Researcher: The target is a lysozyme inhibitor LprI-like N-terminal domain-containing protein from Hyphomicrobiales.

Target sequence: MPASPHPCCCSPRLRPPSRKSAPDDCGNAQTQLEINDCVARDYDRADAELNAVWKKAIAEMKSIDADLPPEQSGAADALLKSQRAWIAYRDGQCEAAGFQFVGGSIRGSTVGGCLADLTRKRTAELQTFLETN

Starting minibinder: DILERIREAARNGSHVEQFQAMRELNRILREMDGEDGEALREFYQEALESADDPGEAVRIAAEALSEYLNQ

The two are predicted to dock like this:
Amino acid sequence: MPASPHPCCCSPRLRPPSRKSAPDDCGNAQTQLEINDCVARDYDRADAELNAVWKKAIAEMKSIDADLPPEQSGAADALLKSQRAWIAYRDGQCEAAGFQFVGGSIRGSTVGGCLADLTRKRTAELQTFLETN
Amino acid sequence: DILERIREAARNGSHVEQFQAMRELNRILREMDGEDGEALREFYQEALESADDPGEAVRIAAEALSEYLNQ
């Protein structure tokens, strides 16, 4: 017969086991819903910041291409290729991070934190295309 | 249908896809007003705390929301 959930749910659930897998300020959350929501909202913020910088970065690359002969253009295509590769990297890395945990709630917090962290790092990388003076 | 995509990802998705499904559902429920929104969020919270699999809780809550919107 399939066993009930193992008594080896000895994974401690009294508090989130690792604050490192949850974004800043999620330590105040008391319920699983509050923890999940806090992690999701932190990723929302990171994603919104990335999208805002992405729009500027790709527009800058298109502007560079507009000043080039068509046969010499390619800045926007190169950055787009870079972004698609980064998305695949982000998703694979955070999928792997999810496999390091047995419990679903800890796994979800770890995955969300991984996504937010990598997204903020990517935003910083894209901002280098916008640096002037 | 966004709720169907949420249910499918929660049930069959990768870890990242399950996180994204949870994130999407949380956003939708957070934006619902009134007693019905509160009831759906309470139902979801109870499902999260009782389910062995958080993905199952997301799927069940998305189904409940879909039924609510279609009545």

Modeller: Every structure here is computed, and every effect on binding is a judgement drawn from a predicted interface, with nothing measured.

Researcher: The first step swaps the binder's histidine 15 to phenylalanine and asparagine 26 to leucine. What happens?

Modeller: Predicted affinity increases, making this the incumbent. Phe15 gives up histidine's side-chain hydrogen bonds to target Glu95 but still lies against Glu95, Gly98, Phe99 and Arg107. Leu26 settles onto target Asn36 and Asp37, which asparagine only grazed. Better nonpolar packing may explain the gain, though neither swap can be credited alone.

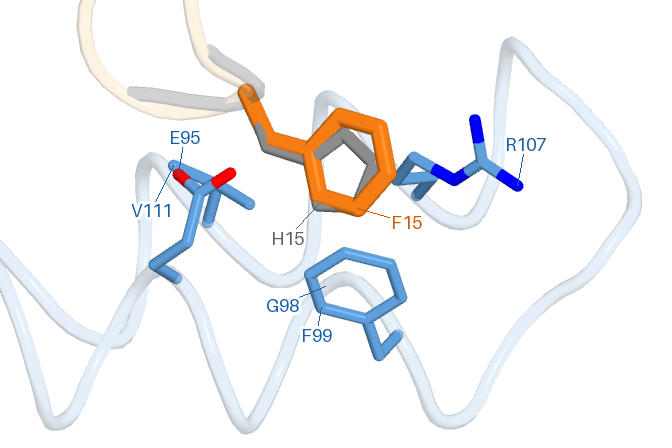
Histidine 15 to phenylalanine near target Glu95, Phe99 and Arg107, with the old side chain gray, the new one orange and target residues blue. In every panel, a dashed line is a polar contact in that particular model; the description keeps to bonds found in a majority of the models.

Researcher: What about methionine 22 to glutamine with tyrosine 44 to phenylalanine?

Modeller: The calculation favors the pair, and both carry forward. Methionine simply rested on target Asn36, whereas Gln22 also hydrogen-bonds to it, a natural match between amides. Phe44 touches target Leu33 as tyrosine did. The new bond is a plausible source of the gain.

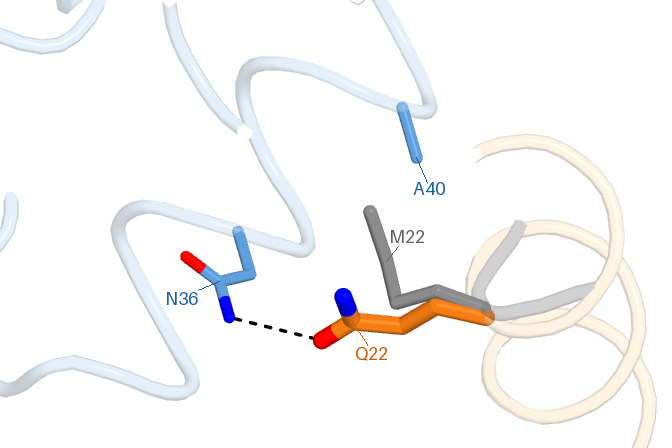
Methionine 22 to glutamine beside target Asn36 and Ala40.

Researcher: Glutamine 22 to leucine, arginine 23 to methionine, arginine 30 to isoleucine and glutamate 49 to serine?

Modeller: These are predicted to be severely damaging, so the incumbent stays. No reliable binding arrangement emerges. The nonpolar replacements cannot supply Gln22's hydrogen bond or the salt bridges from Arg23 to target Asp44 and Arg30 to target Asp37, which may be why.

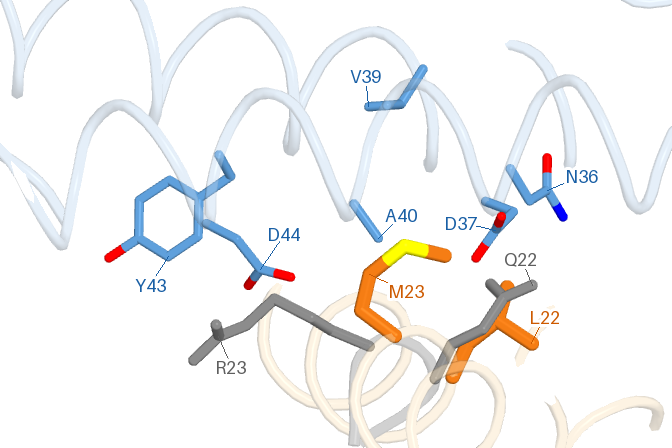
Arginine 23 to methionine and glutamine 22 to leucine, laid onto the earlier pose near target Asn36, Tyr43 and Asp44.

Researcher: Arginine 41 to alanine with glutamine 45 to glutamate?

Modeller: Predicted affinity decreases, and both are dropped. Glu45 stays against target Thr31 and Leu33 but loses the hydrogen bond to Thr31. Ala41 meets target Pro16, where arginine had brushed Leu33. The pair also makes the binder more negative, perhaps unhelpfully for a site rich in acidic residues.

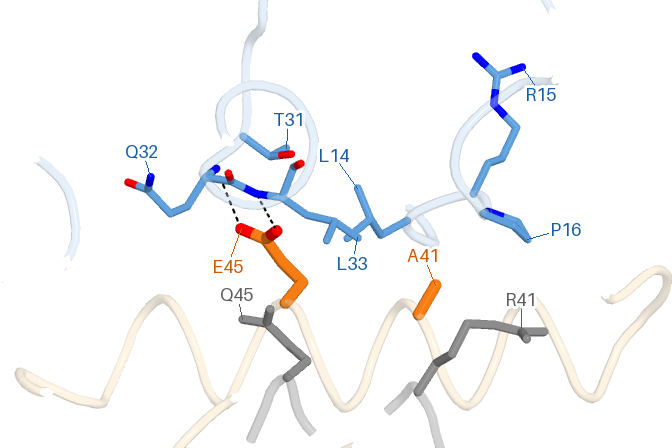
Glutamine 45 to glutamate and arginine 41 to alanine near target Pro16, Thr31 and Leu33.

Researcher: Serine 14 to arginine, valine 16 to glutamine, arginine 30 to alanine and leucine 48 to tyrosine?

Modeller: The calculation strongly disfavors them, leaving the incumbent in place. Arg14 reaches target Glu95, but Gln16 loses valine's packing against target Cys94 and Glu95. Ala30 cannot form the salt bridge to target Asp37, and Tyr48 loses touch with target Gln32. Any of these losses could contribute.

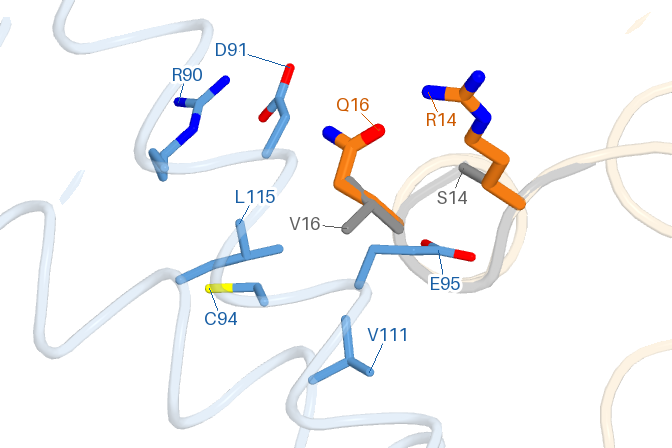
Valine 16 to glutamine and serine 14 to arginine near target Asp91, Cys94, Glu95 and Leu115.

Researcher: How do phenylalanine 19 to leucine and arginine 30 to glutamine fare?

Modeller: Predicted affinity falls sharply, and neither is kept. In the incumbent, Phe19 fills a largely nonpolar patch formed by target Val39, Ala40, Tyr43, Val111, Gly112 and Leu115. Leucine is smaller, and glutamine lacks the charge to pair with target Asp37. The variant's placement is too uncertain to show which matters more.

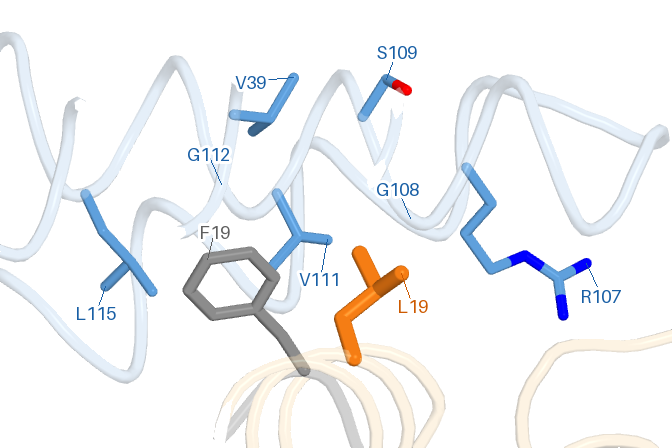
Phenylalanine 19 to leucine, laid onto the earlier pose near target Val39, Val111, Gly112 and Leu115.

Researcher: Phenylalanine 15 to tyrosine with glutamate 49 to lysine?

Modeller: They are predicted to be tolerated, with no gain to displace the incumbent. Tyr15 keeps the same neighbours and adds a hydrogen bond to target Arg107. Lys49 makes no lasting contact, and glutamate had only skimmed target Thr31 and Gln32. An added hydrogen bond need not bring a net benefit.

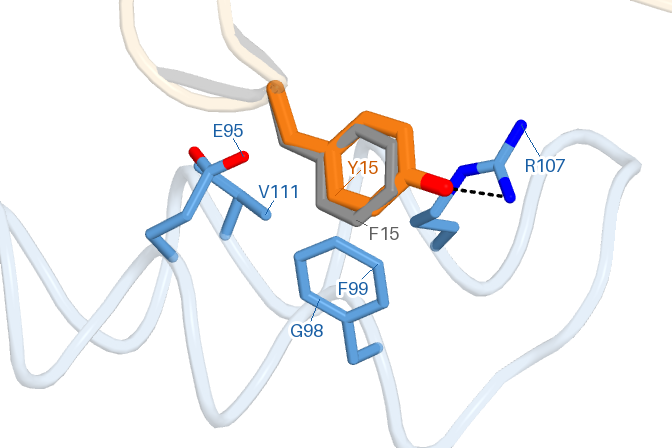
Phenylalanine 15 to tyrosine near target Glu95, Phe99 and Arg107.

Researcher: Phenylalanine 19 to isoleucine with leucine 48 to glutamine?

Modeller: That combination is heavily disfavored by the calculation and is discarded. Of the ring's former partners, Ile19 retains only target Val111. Binder Phe15 also shifts from target Gly98 and Phe99 toward Gly108 and Val111, suggesting that the helix slips. Gln48 trades packing on target Gln32 for a hydrogen bond to Asn36.

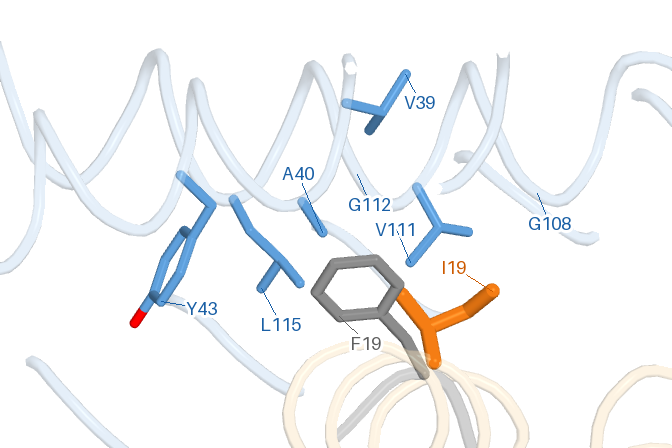
Phenylalanine 19 to isoleucine near target Tyr43, Val111 and Leu115.

Researcher: Glutamine 20 to phenylalanine, leucine 40 to glutamine, proline 54 to glutamate and isoleucine 60 to leucine?

Modeller: The set is predicted to be advantageous and becomes the incumbent. Phe20 lies against target Tyr43, Arg90 and Leu115, where glutamine made only glancing contact. Glu54 hydrogen-bonds to target Asn36, replacing proline's contact with Gly104. Binder positions 40 and 60 stay off the interface, and Phe19 loses target Val39 and Val111. The new ring and hydrogen bond are the likeliest contributors.

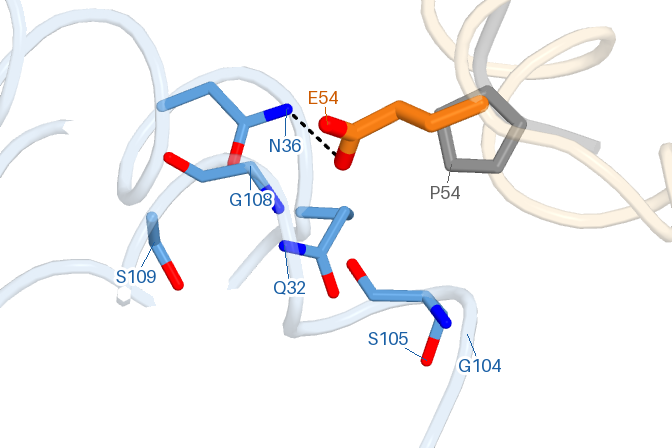
Proline 54 to glutamate near target Asn36 and Gly104.

Researcher: Phenylalanine 20 to tyrosine with arginine 27 to glycine?

Modeller: Predicted affinity is essentially unchanged, so the incumbent holds. Tyr20 keeps a ring against target Tyr43 and Leu115 and hydrogen-bonds to Tyr43 and Arg90. Gly27 gives up arginine's salt bridge to target Asp44. The effects may cancel, or both may be small.

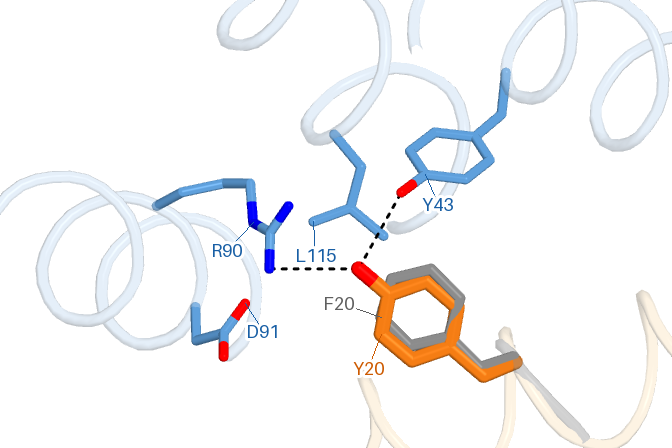
Phenylalanine 20 to tyrosine near target Tyr43, Arg90 and Leu115.

Researcher: Serine 14 to threonine, phenylalanine 19 to leucine, phenylalanine 20 to leucine and phenylalanine 44 to valine?

Modeller: Here predicted affinity drops steeply, and none carries forward. Leu19 reaches only target Val111, Leu20 loses target Arg90, and Val44 scarcely meets target Leu33. Thr14 changes little, while binder Phe15 slides as it did with Ile19. The smaller side chains apparently cannot cover the surface the rings did.

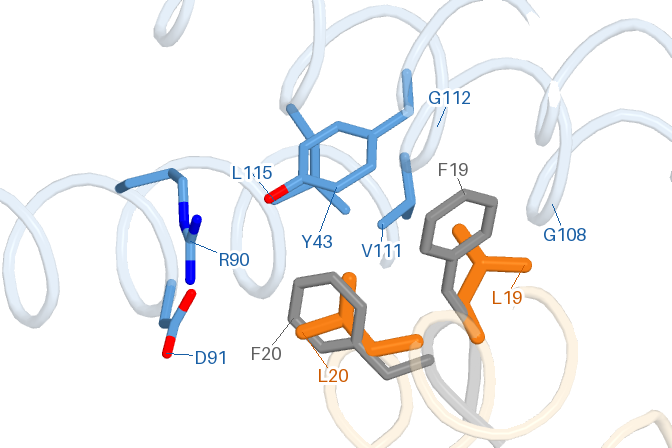
Phenylalanine 19 to leucine and phenylalanine 20 to leucine near target Tyr43, Arg90, Val111 and Leu115.

Researcher: Glutamine 22 to phenylalanine with phenylalanine 44 to tyrosine?

Modeller: The calculation disfavors these, so the incumbent remains. Phe22 touches target Asn36 and Gly108, but the hydrogen bonds to Asn36 from both Gln22 and binder Glu54 disappear. Tyr44 still rests on target Leu33. Asn36 seems to prefer polar partners, although the restored hydroxyl at 44 could also matter.

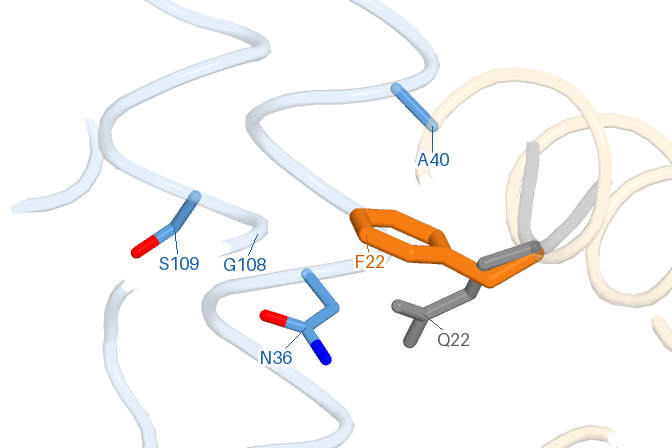
Glutamine 22 to phenylalanine near target Asn36 and Gly108, with the old binder laid onto the new pose.

Researcher: Serine 14 to tyrosine, leucine 26 to aspartate, arginine 30 to valine and phenylalanine 44 to leucine?

Modeller: They are predicted to be very damaging and are set aside. The complex has no dependable pose, so I can only reason from the incumbent. Asp26 would put a negative charge beside target Asp37 just as Val30 removes that residue's positive partner.

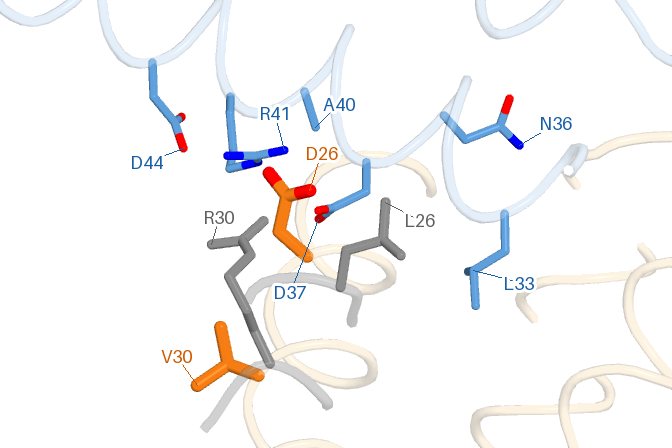
Leucine 26 to aspartate and arginine 30 to valine, laid onto the earlier pose near target Asn36, Asp37 and Arg41.

Researcher: Serine 14 to asparagine with phenylalanine 15 to asparagine?

Modeller: The calculation is indifferent, and the incumbent stands. Asn15 loses target Phe99 but gains a hydrogen bond to the backbone of target Glu95, while Asn14 now leans on Glu95. Position 15 evidently can manage without a ring.

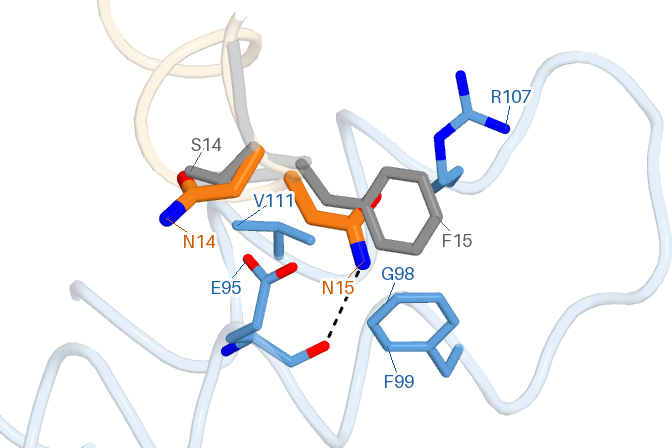
Phenylalanine 15 to asparagine and serine 14 to asparagine near target Glu95, Phe99 and Arg107, with the old binder laid onto the new pose.

Researcher: Serine 14 to tyrosine with leucine 48 to histidine?

Modeller: Predicted affinity decreases greatly, so both are rejected. Tyr14 packs against target Glu95, which serine hardly reached, and His48 keeps target Leu33 but loses Gln32. Such modest contact changes don't explain so large a fall.

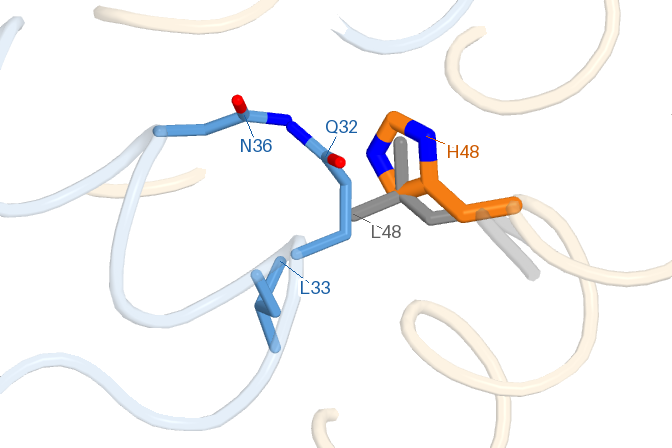
Leucine 48 to histidine near target Gln32, Leu33 and Asn36.

Researcher: Alanine 10 to glycine with alanine 51 to leucine?

Modeller: The pair is predicted to be neutral and is not adopted. Neither position holds a steady contact with the target, before or after. A backbone hydrogen bond appears between binder Asp52 and target Gly104, without evident benefit.

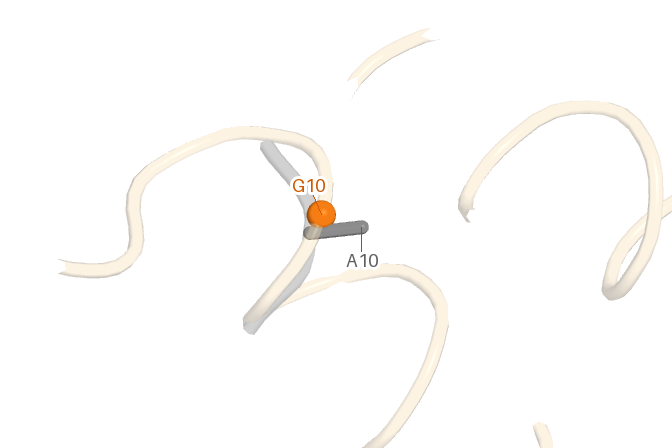
Alanine 10 to glycine, with no target residue close enough to draw.

Researcher: Phenylalanine 15 to isoleucine with valine 16 to arginine?

Modeller: This step is predicted to be damaging, and the incumbent is retained. Ile15 preserves the ring's contacts. Arg16 gains a salt bridge to target Asp91 but loses valine's packing on Cys94, Glu95 and Leu115. I would infer that a compact nonpolar side chain suits that spot better.

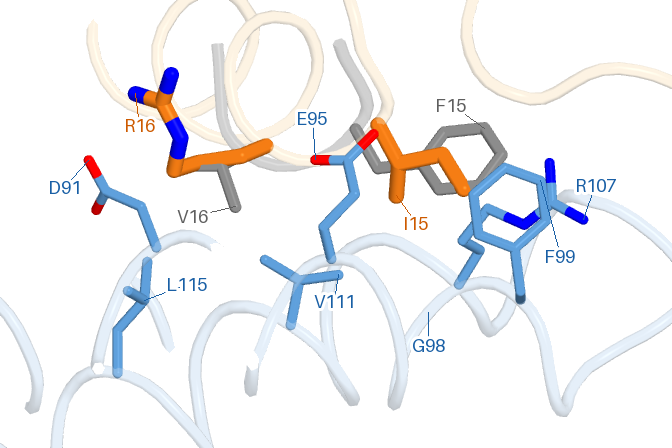
Phenylalanine 15 to isoleucine and valine 16 to arginine near target Asp91, Glu95 and Leu115.

Researcher: Phenylalanine 19 to valine with leucine 26 to asparagine?

Modeller: The calculation weighs heavily against them, and neither survives. Val19 touches target Gly108 and Val111 in place of Ala40, Tyr43, Gly112 and Leu115, while Asn26 loses target Asn36. Again, a smaller residue at 19 seems unable to span the patch.

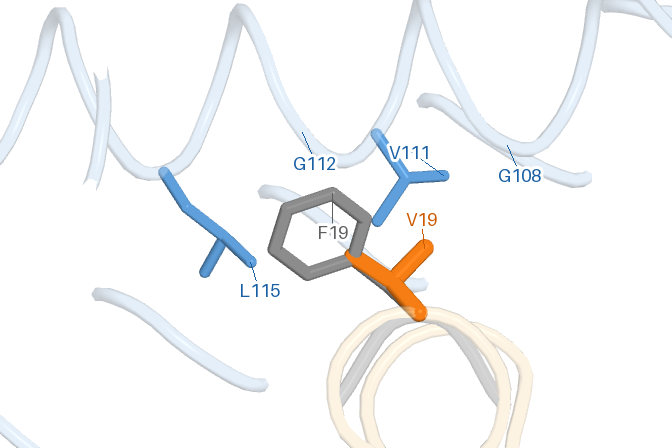
Phenylalanine 19 to valine near target Gly108, Val111 and Leu115, with the old binder laid onto the new pose.

Researcher: Phenylalanine 15 to methionine with glutamine 45 to methionine?

Modeller: Both are predicted to be tolerated together, without improving on the incumbent. Met15 reproduces the ring's contacts. Met45 stays against target Thr31 and Leu33 without glutamine's hydrogen bonds, which suggests those bonds are dispensable.

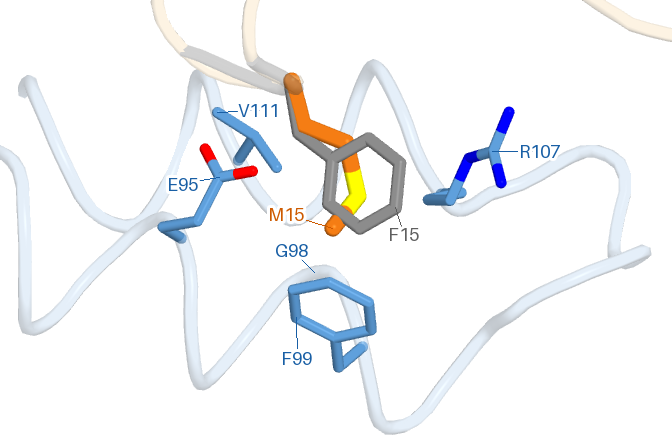
Phenylalanine 15 to methionine near target Glu95, Phe99 and Arg107.

Researcher: Which design comes out best overall?

Modeller: The incumbent from step nine, with a confidently modelled interface and far higher predicted affinity than the start. It carries Phe15, Phe20, Gln22, Leu26, Gln40, Phe44, Glu54 and Leu60.

Final sequence: DILERIREAARNGSFVEQFFAQRELLRILREMDGEDGEAQREFFQEALESADDEGEAVRLAAEALSEYLNQ

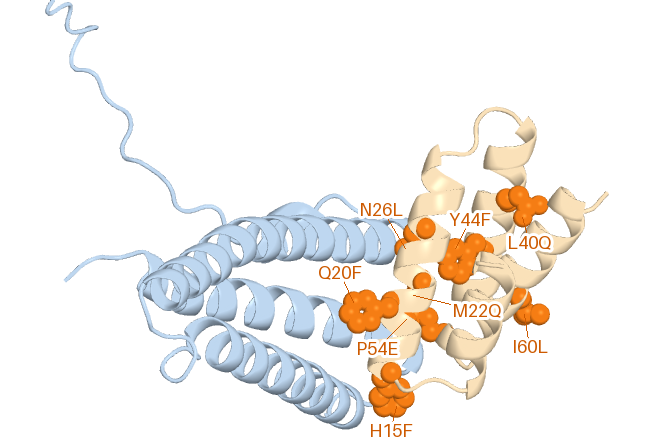
The final complex, with the target pale blue, the binder pale orange and side chains that differ from the start as orange spheres.

Researcher: What does this target want from a binder?

Modeller: The predictions favor a nonpolar core along the binder's second helix: Phe19 against target Ala40, Tyr43, Gly112 and Leu115, an aromatic ring at 20 by target Tyr43 and Arg90, and compact Val16 by target Cys94. Around it, they favor Gln22 and Glu54 hydrogen-bonding to target Asn36, Leu26 packed alongside, and Arg23 and Arg30 paired with target Asp44 and Asp37. Binder Phe44 and Leu48 cover target Leu33. Position 15 is permissive, accepting tyrosine, asparagine or methionine.

The calculations argue against shrinking Phe19, removing Arg30, replacing Leu48, or putting long polar residues at 16 or bulky ones at 14. Every swap came with others, so these preferences are inferred from recurring patterns and modelled contacts.